Researcher: The target is a chagasin-domain protein (proteinase inhibitor I42 family) from Betaproteobacteria. What are the two starting sequences?

Modeller: Both are numbered sequentially along the chain shown.
Target: MSPSRALAVALTALAVAACSSNPAADPWNRAPIVRNTDASIEGRSETVKRGDTLAVHLESNPSTGYRWELTRLAGAAVAQIGIPDYQPETAAGVPRIGAPGHTTFRFRAMQPGTSSIELALRRPWETGVAPAKTVRFEISVP
Binder, a nanobody, the first parent sequence: QVQLVESGGGLVQPGRSLRLSCAASGYTIRYMAMAWYRQAPGKQRELVASIFNDGSTDYADSVKGRFTISRDNGKNTVYLQMNSLKPEDTAVYYCNVGTEDYWGQGTQVTVSS

Here is the predicted structure of the unmutated complex.
């Protein structure tokens, strides 16, 4: 419910006043362009422009005790932003209790380079146990 | 439930120092970009400092050279060392995880003689 703040940030980002801290020039307040993907990104390298976000939507069923975890992020090209959020599957806008939904991880492209990412489906208490699934990919930032 | 709890604020004289802490619970901050914002009465919340998952940092011009952001991933905590405090640093300070959905309650910093 804050769409007007995102627009104001975008409009003032063109200001060339080099000596001031300006919320519109602040990359944290920029309304990101979000590119959406899923587990099909496995084994691929996705190109993301600096300032944009890659959102990775992974099928998830928390009732099984399994959780998607970010187990590796290598390279300085991206950072994780936000907490991974779970969205239950809905039918006509109504959540289906017990059905699988999606967990979303978001990565903001921060600087040119490449980052390697591993997401793993695990039970949090099972240390040293191989994950049930993994998704491994790269993000390349021009 | 993810929580961010800021602490370490207080009333100090100009030129003194304070160290703020942001303790996160319910999710690890290890791979996250983290930031400190501040909001003075009647003003918009503004970015003060950010720290990325590789440890690199960025600062608002008004605090550069005086403030230092750092992280301790083992304690799941982000810090803001504030040196040479000025009256214009008076504000409520908040930490953030890169989205508007997760804010702590903030900690008040007042710089007054």
């Amino acid at each position: 419910m804050s769409p007007s703040r995102a627009l104001a940030v975008a409009l003032t980002a063109l200001a060339v006043a080099a000596c001031s801290s300006n919320p519109a020039a602040d990359p944290w307040n920029r309304a990101p362009i979000v590119r959406n993907t899923d587990a099909s990104i496995e084994g691929r390298s996705e190109t993301v422009k600096r300032g944009d976000t890659l959102a990775v939507h992974l099928e998830s069923n928390p009732s099984t005790g399994y959780r998607w975890e970010l187990t590796r992020l290598a390279g300085a090209a991206v950072a994780q932003i936000g907490i991974p959020d779970y969205q239950p599957e809905t039918a006509a806008g109504v959540p289906r209790i017990g059905a699988p939904g999606h967990t979303t991880f978001r990565f903001r492209a921060m600087q040119p380079g490449t980052s390697s990412i591993e997401l793993a489906l695990r039970r949090p208490w099972e240390t040293g146990v191989a994950p049930a699934k993994t998704v491994r990919f790269e993000i390349s930032v021009p | 439930q993810v929580q961010l709890v800021e602490s370490g604020g207080g009333l100090v004289q100009p030129g003194r120092s304070l160290r703020l802490s942001c303790a996160a619970s319910g999710y690890t901050i290890r791979y996250m970009a983290m930031a400190w914002y501040r909001q003075a009465p009647g003003k918009q919340r503004e970015l003060v400092a950010s720290i990325f998952n590789d440890g690199s940092t960025d600062y608002a011009d008004s605090v550069k050279g005086r403030f230092t952001i750092s992280r301790d991933n083992g304690k799941n905590t982000v810090y803001l060392q504030m040196n040479s405090l000025k009256p214009e640093d008076t504000a409520v300070y908040y930490c953030n995880v890169g989205t508007e959905d997760y804010w702590g309650q903030g900690t008040q910093v007042t710089v007054s003689s």
The structures and the changes in binding discussed here are a computational model's predictions; none of them has been measured.

Researcher: The first trial combines Tyr31Arg/Ala33Val/Ala35Asp in CDR1 with Tyr102Ala in CDR3. What is the effect on the predicted affinity for the target?

Modeller: Predicted affinity decreases greatly, and the model finds no reliable way to dock the variant. In the parent sequence, Tyr31 lies against target residues Leu70 to Leu73 and hydrogen-bonds to the backbone of Thr71, while Ala33 and Ala35 touch target Trp28. Arginine offers no aromatic ring for that Tyr31 site, which may contribute, but four mutations together can't be separated. The parent sequence stays.

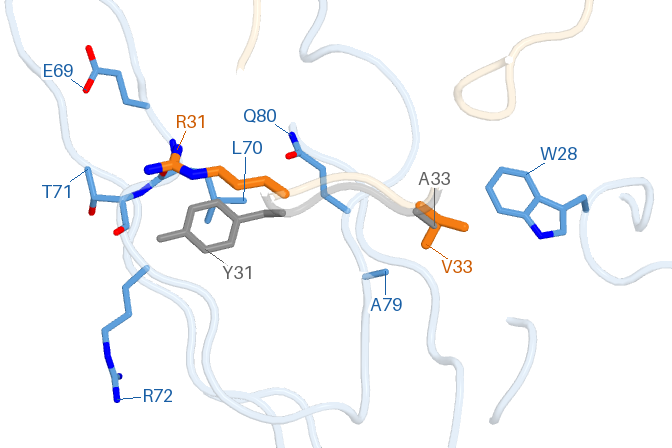
Tyr31Arg and Ala33Val near target residues Trp28, Leu70, Thr71, Arg72 and Gln80, with the old side chains gray, the new ones orange and the target blue. Only one of the repeated predictions is pictured each time, with dashes for its possible hydrogen bonds; a bond that most other predictions lack is treated as absent in the text.

Researcher: Next come Tyr27Phe/Ala35Leu in CDR1, Ser50Asn in CDR2 and Thr99Gln in CDR3. Does this variant retain less predicted affinity than the parent sequence?

Modeller: Yes, it is predicted to retain less. Tyr27 hydrogen-bonds to target Gln80 and also touches Ile83 and Pro84; Phe27 keeps only Ile83. Residues 35 and 50 lose their contact with Trp28, and residue 99 loses most of its hold on Ile81 and Gly82. Phenylalanine has no hydroxyl to replace tyrosine's polar contact, a plausible part of the loss, though the other three mutations may share it. The parent sequence is unchanged.

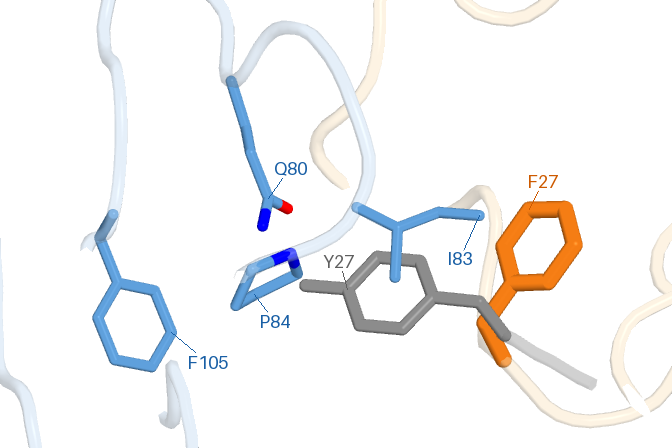
Tyr27Phe beside target residues Gln80, Ile83 and Pro84.

Researcher: Val97Met changes one CDR3 residue. Does it improve predicted binding, or is it a liability?

Modeller: It is predicted to improve binding. Val97 meets the target through a backbone-to-backbone hydrogen bond with Gly82. Met97 keeps that bond and adds side-chain contact with Ile83, probably because methionine is longer and still hydrophobic. The pose also shifts, and binder Asp54 gains a hydrogen bond to target Gln111. Met97 enters the parent sequence.

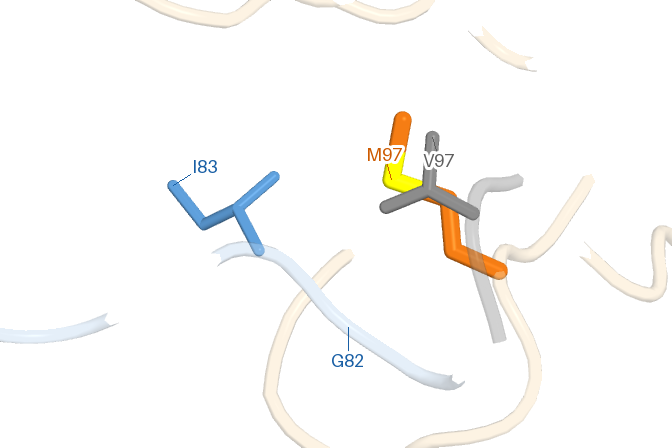
Val97Met beside target residues Gly82 and Ile83.

Researcher: Gly98Val is next door in CDR3. How does it affect predicted affinity?

Modeller: The model predicts no discernible effect. Gly98 only grazes the target, whereas Val98 makes firmer contact with Trp28 and Ile81. The pose shifts as well, so the added hydrophobic contact may be offset elsewhere; the contacts don't show where. The parent sequence keeps Gly98.

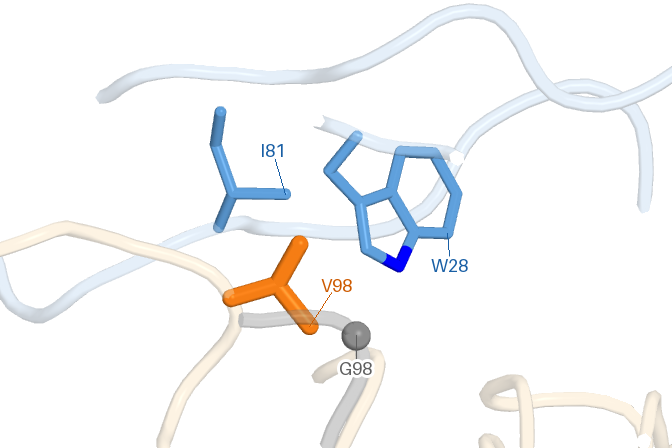
Gly98Val beside target residues Trp28 and Ile81.

Researcher: Now Phe52Tyr in CDR2 is joined by Met97Val/Gly98Leu/Asp101Ser in CDR3. Does the variant retain less predicted affinity than the parent sequence?

Modeller: Yes, less is predicted to remain, even though some contacts grow. Tyr52 keeps Phe52's contact with target Met110 and adds Trp28, and Leu98 reaches Trp28 and Ile81. Val97 retains the backbone bond with Gly82 but gives up Ile83. Residue 101 has no steady target contact either way. Returning to the shorter valine may cost something, but the group doesn't isolate it. The parent sequence carries on with Met97.

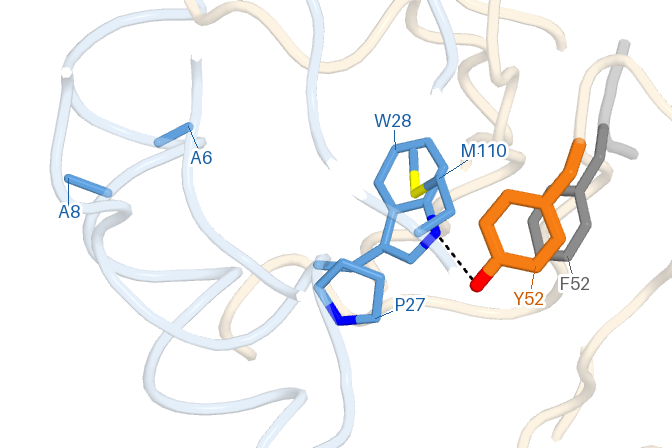
Phe52Tyr near target residues Trp28 and Met110.

Researcher: Thr28Asp/Met32Phe in CDR1, Asn53Met in CDR2 and Glu100Asp in CDR3 are tried together. Improvement or liability, by prediction?

Modeller: A severe liability, as predicted: the model can't place this variant with confidence. In the parent sequence, Met32 sits against Gln80, Gly82 and Ile83, and Asn53 touches Ala79 while hydrogen-bonding to the backbone of Val78. Methionine can't supply the polar side-chain group of asparagine, so Asn53Met is one suspect among four. Residues 28 and 100 had no steady contact to lose. The parent sequence remains.

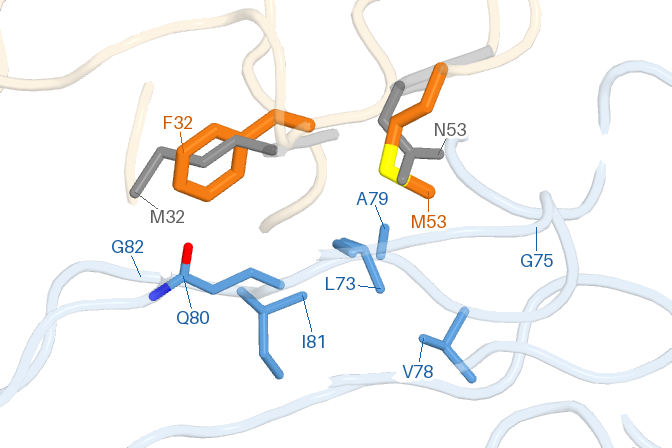
Met32Phe and Asn53Met near target residues Val78, Ala79, Gln80 and Gly82.

Researcher: Tyr27Ile/Ala33Pro in CDR1, Asn53Arg in CDR2 and Thr99Ser in CDR3: what happens to predicted affinity?

Modeller: It is predicted to fall a long way, again without a dependable pose. At stake are Tyr27's contacts with Gln80, Ile83 and Pro84, Ala33's backbone pairing with Gln80, and Asn53's grip on Val78 and Ala79. Arginine is larger than asparagine and charged, so it may fit poorly at position 53, but the trial can't assign blame. None of the four is carried forward.

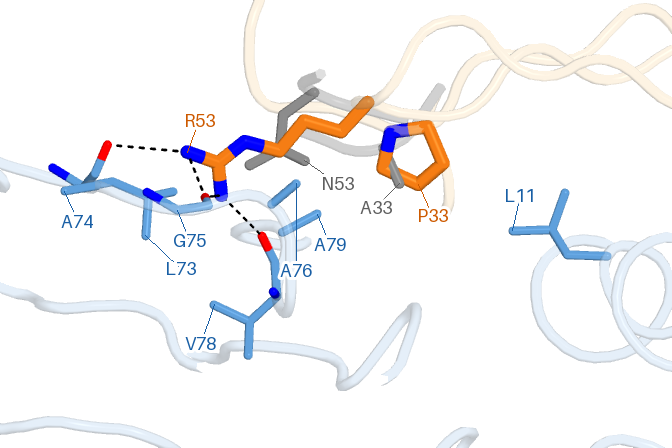
Asn53Arg and Ala33Pro near target residues Leu73, Gly75, Ala76, Val78 and Ala79.

Researcher: Tyr31Val alters CDR1 alone. Does it retain less predicted affinity than the parent sequence?

Modeller: Yes, far less is predicted to remain, and no trustworthy pose emerges. Tyr31 covers Leu70, Arg72 and Leu73, hydrogen-bonds to the backbone of Thr71, and pairs backbone to backbone with Gln80. Valine is hydrophobic but much smaller and has no ring, so it probably can't cover the same surface. With only one mutation, the predicted loss belongs to this position. Tyr31 stays in the parent sequence.

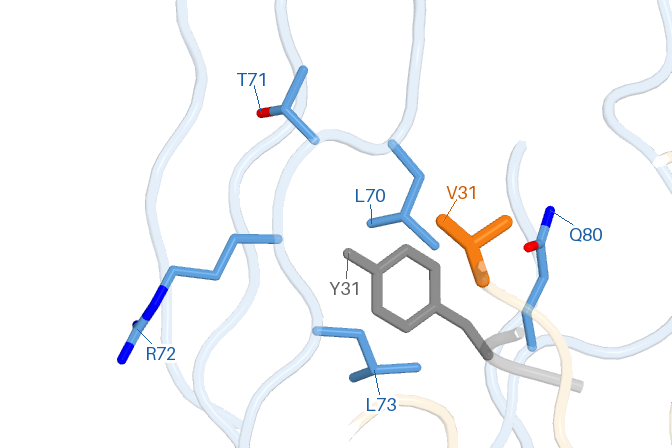
Tyr31Val beside target residues Leu70, Thr71, Arg72, Leu73 and Gln80.

Researcher: Asn96Gln is at the start of CDR3. Is it predicted to help, or is it a liability?

Modeller: It is a predicted liability. Neither side chain has a steady target contact, so the effect looks indirect. The pose shifts, and three hydrogen bonds disappear: Ala33 with Gln80, Asp54 with Gln111, and Met97 with Gly82. Phe52 gains contact with Gln111, evidently not enough to compensate. Glutamine's extra length may disturb the loop, though the contacts don't establish that. Asn96 is kept in the parent sequence.

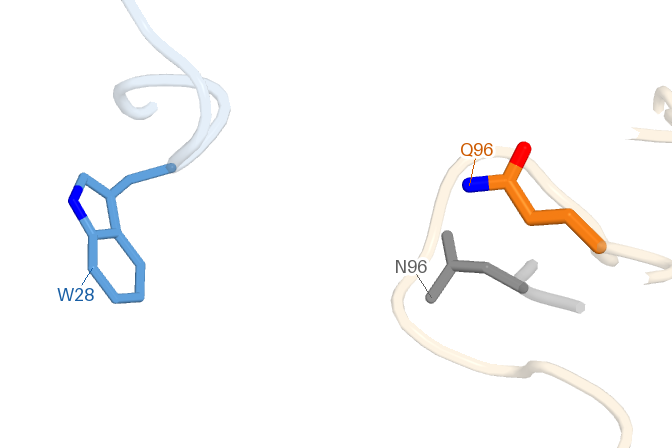
Asn96Gln, with target residue Trp28 nearby.

Researcher: Asp54Trp replaces a small acidic residue in CDR2 with a large aromatic one. What is the effect on predicted affinity?

Modeller: Predicted affinity increases. Asp54 touches Ala76 and hydrogen-bonds to Gln111. Trp54 loses that hydrogen bond but spreads over Ala76, Ala77, Val78, Met110 and Gln111. The shifted pose also gives up the backbone bonds from Ala33 to Gln80 and from Met97 to Gly82. Trp54's broad, mostly hydrophobic contact probably outweighs those losses. It joins Met97 in the parent sequence.

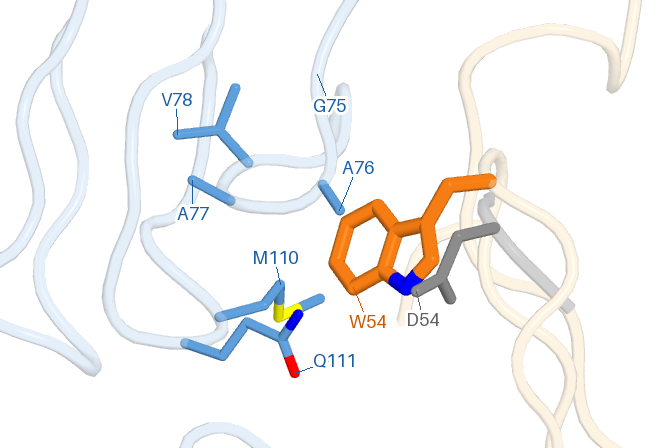
Asp54Trp across target residues Ala76, Ala77, Val78, Met110 and Gln111.

Researcher: Tyr31Leu/Met32Thr in CDR1, Trp54Ile in CDR2 and Thr99Glu in CDR3 come next. Does this variant retain less predicted affinity than the parent sequence?

Modeller: Yes, much less is predicted, with no pose the model can trust. The changes put at risk Tyr31's contacts around Leu70 to Leu73, Met32's with Gln80 and Ile83, and Trp54's broad footprint. Thr99, which now touches Trp28 and hydrogen-bonds to Arg108, is replaced too. Losing two aromatic side chains at once may be central, but the trial doesn't separate them from the rest. The parent sequence holds.

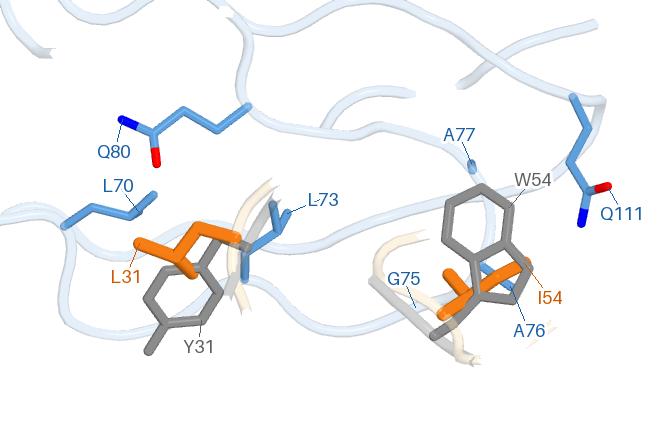
Trp54Ile and Tyr31Leu near target residues Leu70, Leu73, Ala76, Ala77 and Gln111.

Researcher: Asn53Ser tests CDR2 position 53 by itself. Improvement or liability, by prediction?

Modeller: A large predicted liability. Asn53 hydrogen-bonds to the backbone of Val78 and rests against Ala79. Ser53 loses both and merely grazes Leu73. Serine is polar but shorter, so it probably can't reach the same partners. Asn53 remains in the parent sequence.

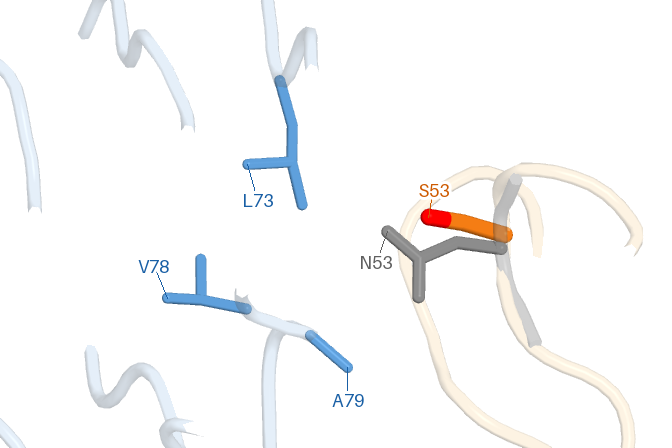
Asn53Ser near target residues Leu73, Val78 and Ala79.

Researcher: Asn53Glu tries a longer, charged side chain at the same position. How does predicted affinity respond?

Modeller: It is predicted to decrease greatly. Glu53 still touches Ala79, but the hydrogen bond to Val78's backbone is gone and the pose shifts. Contact with Ala79 alone therefore appears insufficient. Glutamate's extra length and negative charge probably suit this spot less well than asparagine's neutral amide. The parent sequence again keeps Asn53.

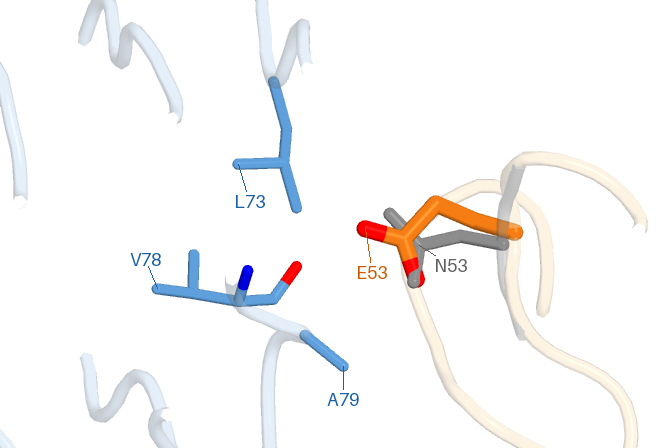
Asn53Glu near target residues Leu73, Val78 and Ala79.

Researcher: Ala35Ile in CDR1 is combined with Gly98Asp/Thr99Gly/Tyr102Trp in CDR3. Does the variant retain less predicted affinity than the parent sequence?

Modeller: No, it is predicted to hold more. Asp98 forms a salt bridge with target Arg108, touches Ile81 and pairs through its backbone with Gly82. Glu100 gains a hydrogen bond to the backbone of Ile83. On the other side, Gly99 loses Thr99's contacts with Trp28 and Arg108, Trp102 touches Ile83 less than Tyr102 did, and Ile35 has no steady contact. The opposite charges of Asp98 and Arg108 offer a likely reason, but the gain belongs to the group. All four mutations enter the parent sequence.

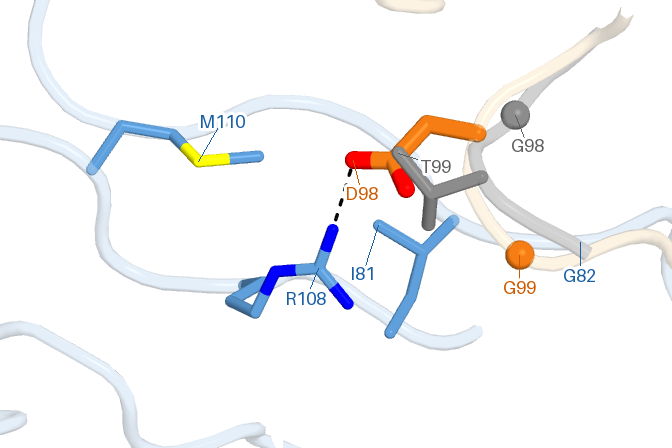
Gly98Asp and Thr99Gly near target residues Ile81, Gly82 and Arg108.

Researcher: Tyr31Phe removes just a hydroxyl in CDR1. Does it improve predicted binding, or is it a liability?

Modeller: Neither; it is predicted to be neutral. Phe31 loses the hydrogen bond to Thr71's backbone but still covers Leu70, Arg72 and Leu73, touches Thr71, and keeps the backbone pairing with Gln80. The aromatic ring probably matters more here than the hydroxyl. The parent sequence retains tyrosine.

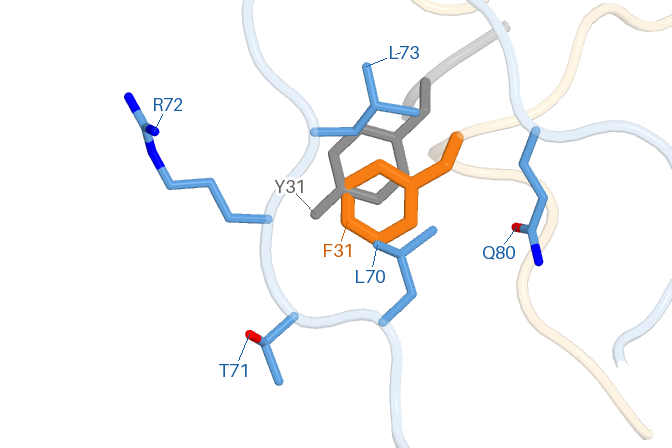
Tyr31Phe beside target residues Leu70, Thr71, Arg72, Leu73 and Gln80.

Researcher: Phe52Trp/Asn53Gly in CDR2 are paired with Asp98Asn/Gly99Ala in CDR3. What is the effect on predicted affinity?

Modeller: A large decrease is predicted. Trp52 loses Met110, Gly53 loses Val78 and Ala79, and Asn98 loses the salt bridge with Arg108. The pose shifts, and Trp54 lets go of Ala77, Val78 and Met110. Asparagine lacks the charge to pair with Arg108, and glycine has no side chain to replace Asn53's, so several losses may add up. The parent sequence is unaltered.

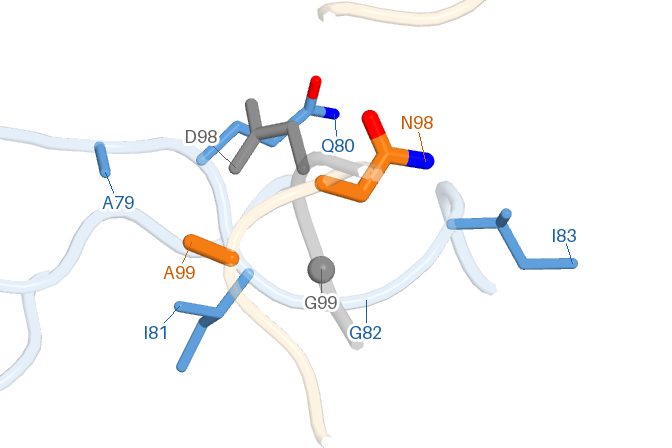
Asp98Asn and Gly99Ala near target residues Ile81, Gly82 and Ile83.

Researcher: Which sequence is the overall best?

Modeller: It is the parent sequence from the Ala35Ile/Gly98Asp/Thr99Gly/Tyr102Trp trial, which also carries Met97 and Trp54. It is predicted to bind far better than the starting design.
Final binder: QVQLVESGGGLVQPGRSLRLSCAASGYTIRYMAMIWYRQAPGKQRELVASIFNWGSTDYADSVKGRFTISRDNGKNTVYLQMNSLKPEDTAVYYCNMDGEDWWGQGTQVTVSS

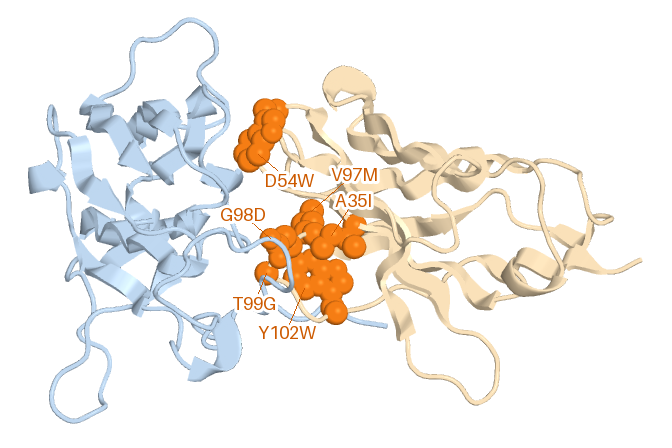
The whole final complex, with the target pale blue, the binder pale orange and the side chains that differ from the start shown as orange spheres.

Researcher: What does this target want from a binder?

Modeller: The predictions favor an aromatic residue at 31, over Leu70 to Leu73: phenylalanine matches tyrosine, while valine alone fails badly. They favor asparagine at 53, where serine and glutamate each cost a great deal alone, and every group that replaces it also does poorly. At 54, a broad tryptophan suits the surface from Ala76 to Val78 and around Met110 and Gln111. At 97, methionine is favored over valine for reaching Ile83.

An acidic residue at 98 looks well matched to Arg108, but aspartate's benefit is seen only within a group; valine there was neutral in an earlier parent sequence. Tyr27, Met32 and Phe52 also line the interface, yet were changed only in groups that did worse, so keeping them is the cautious choice. Asn96 is best left alone too, although its contacts don't explain why. Above all, the predictions advise against shrinking the aromatic side chain at 31 or losing the asparagine at 53.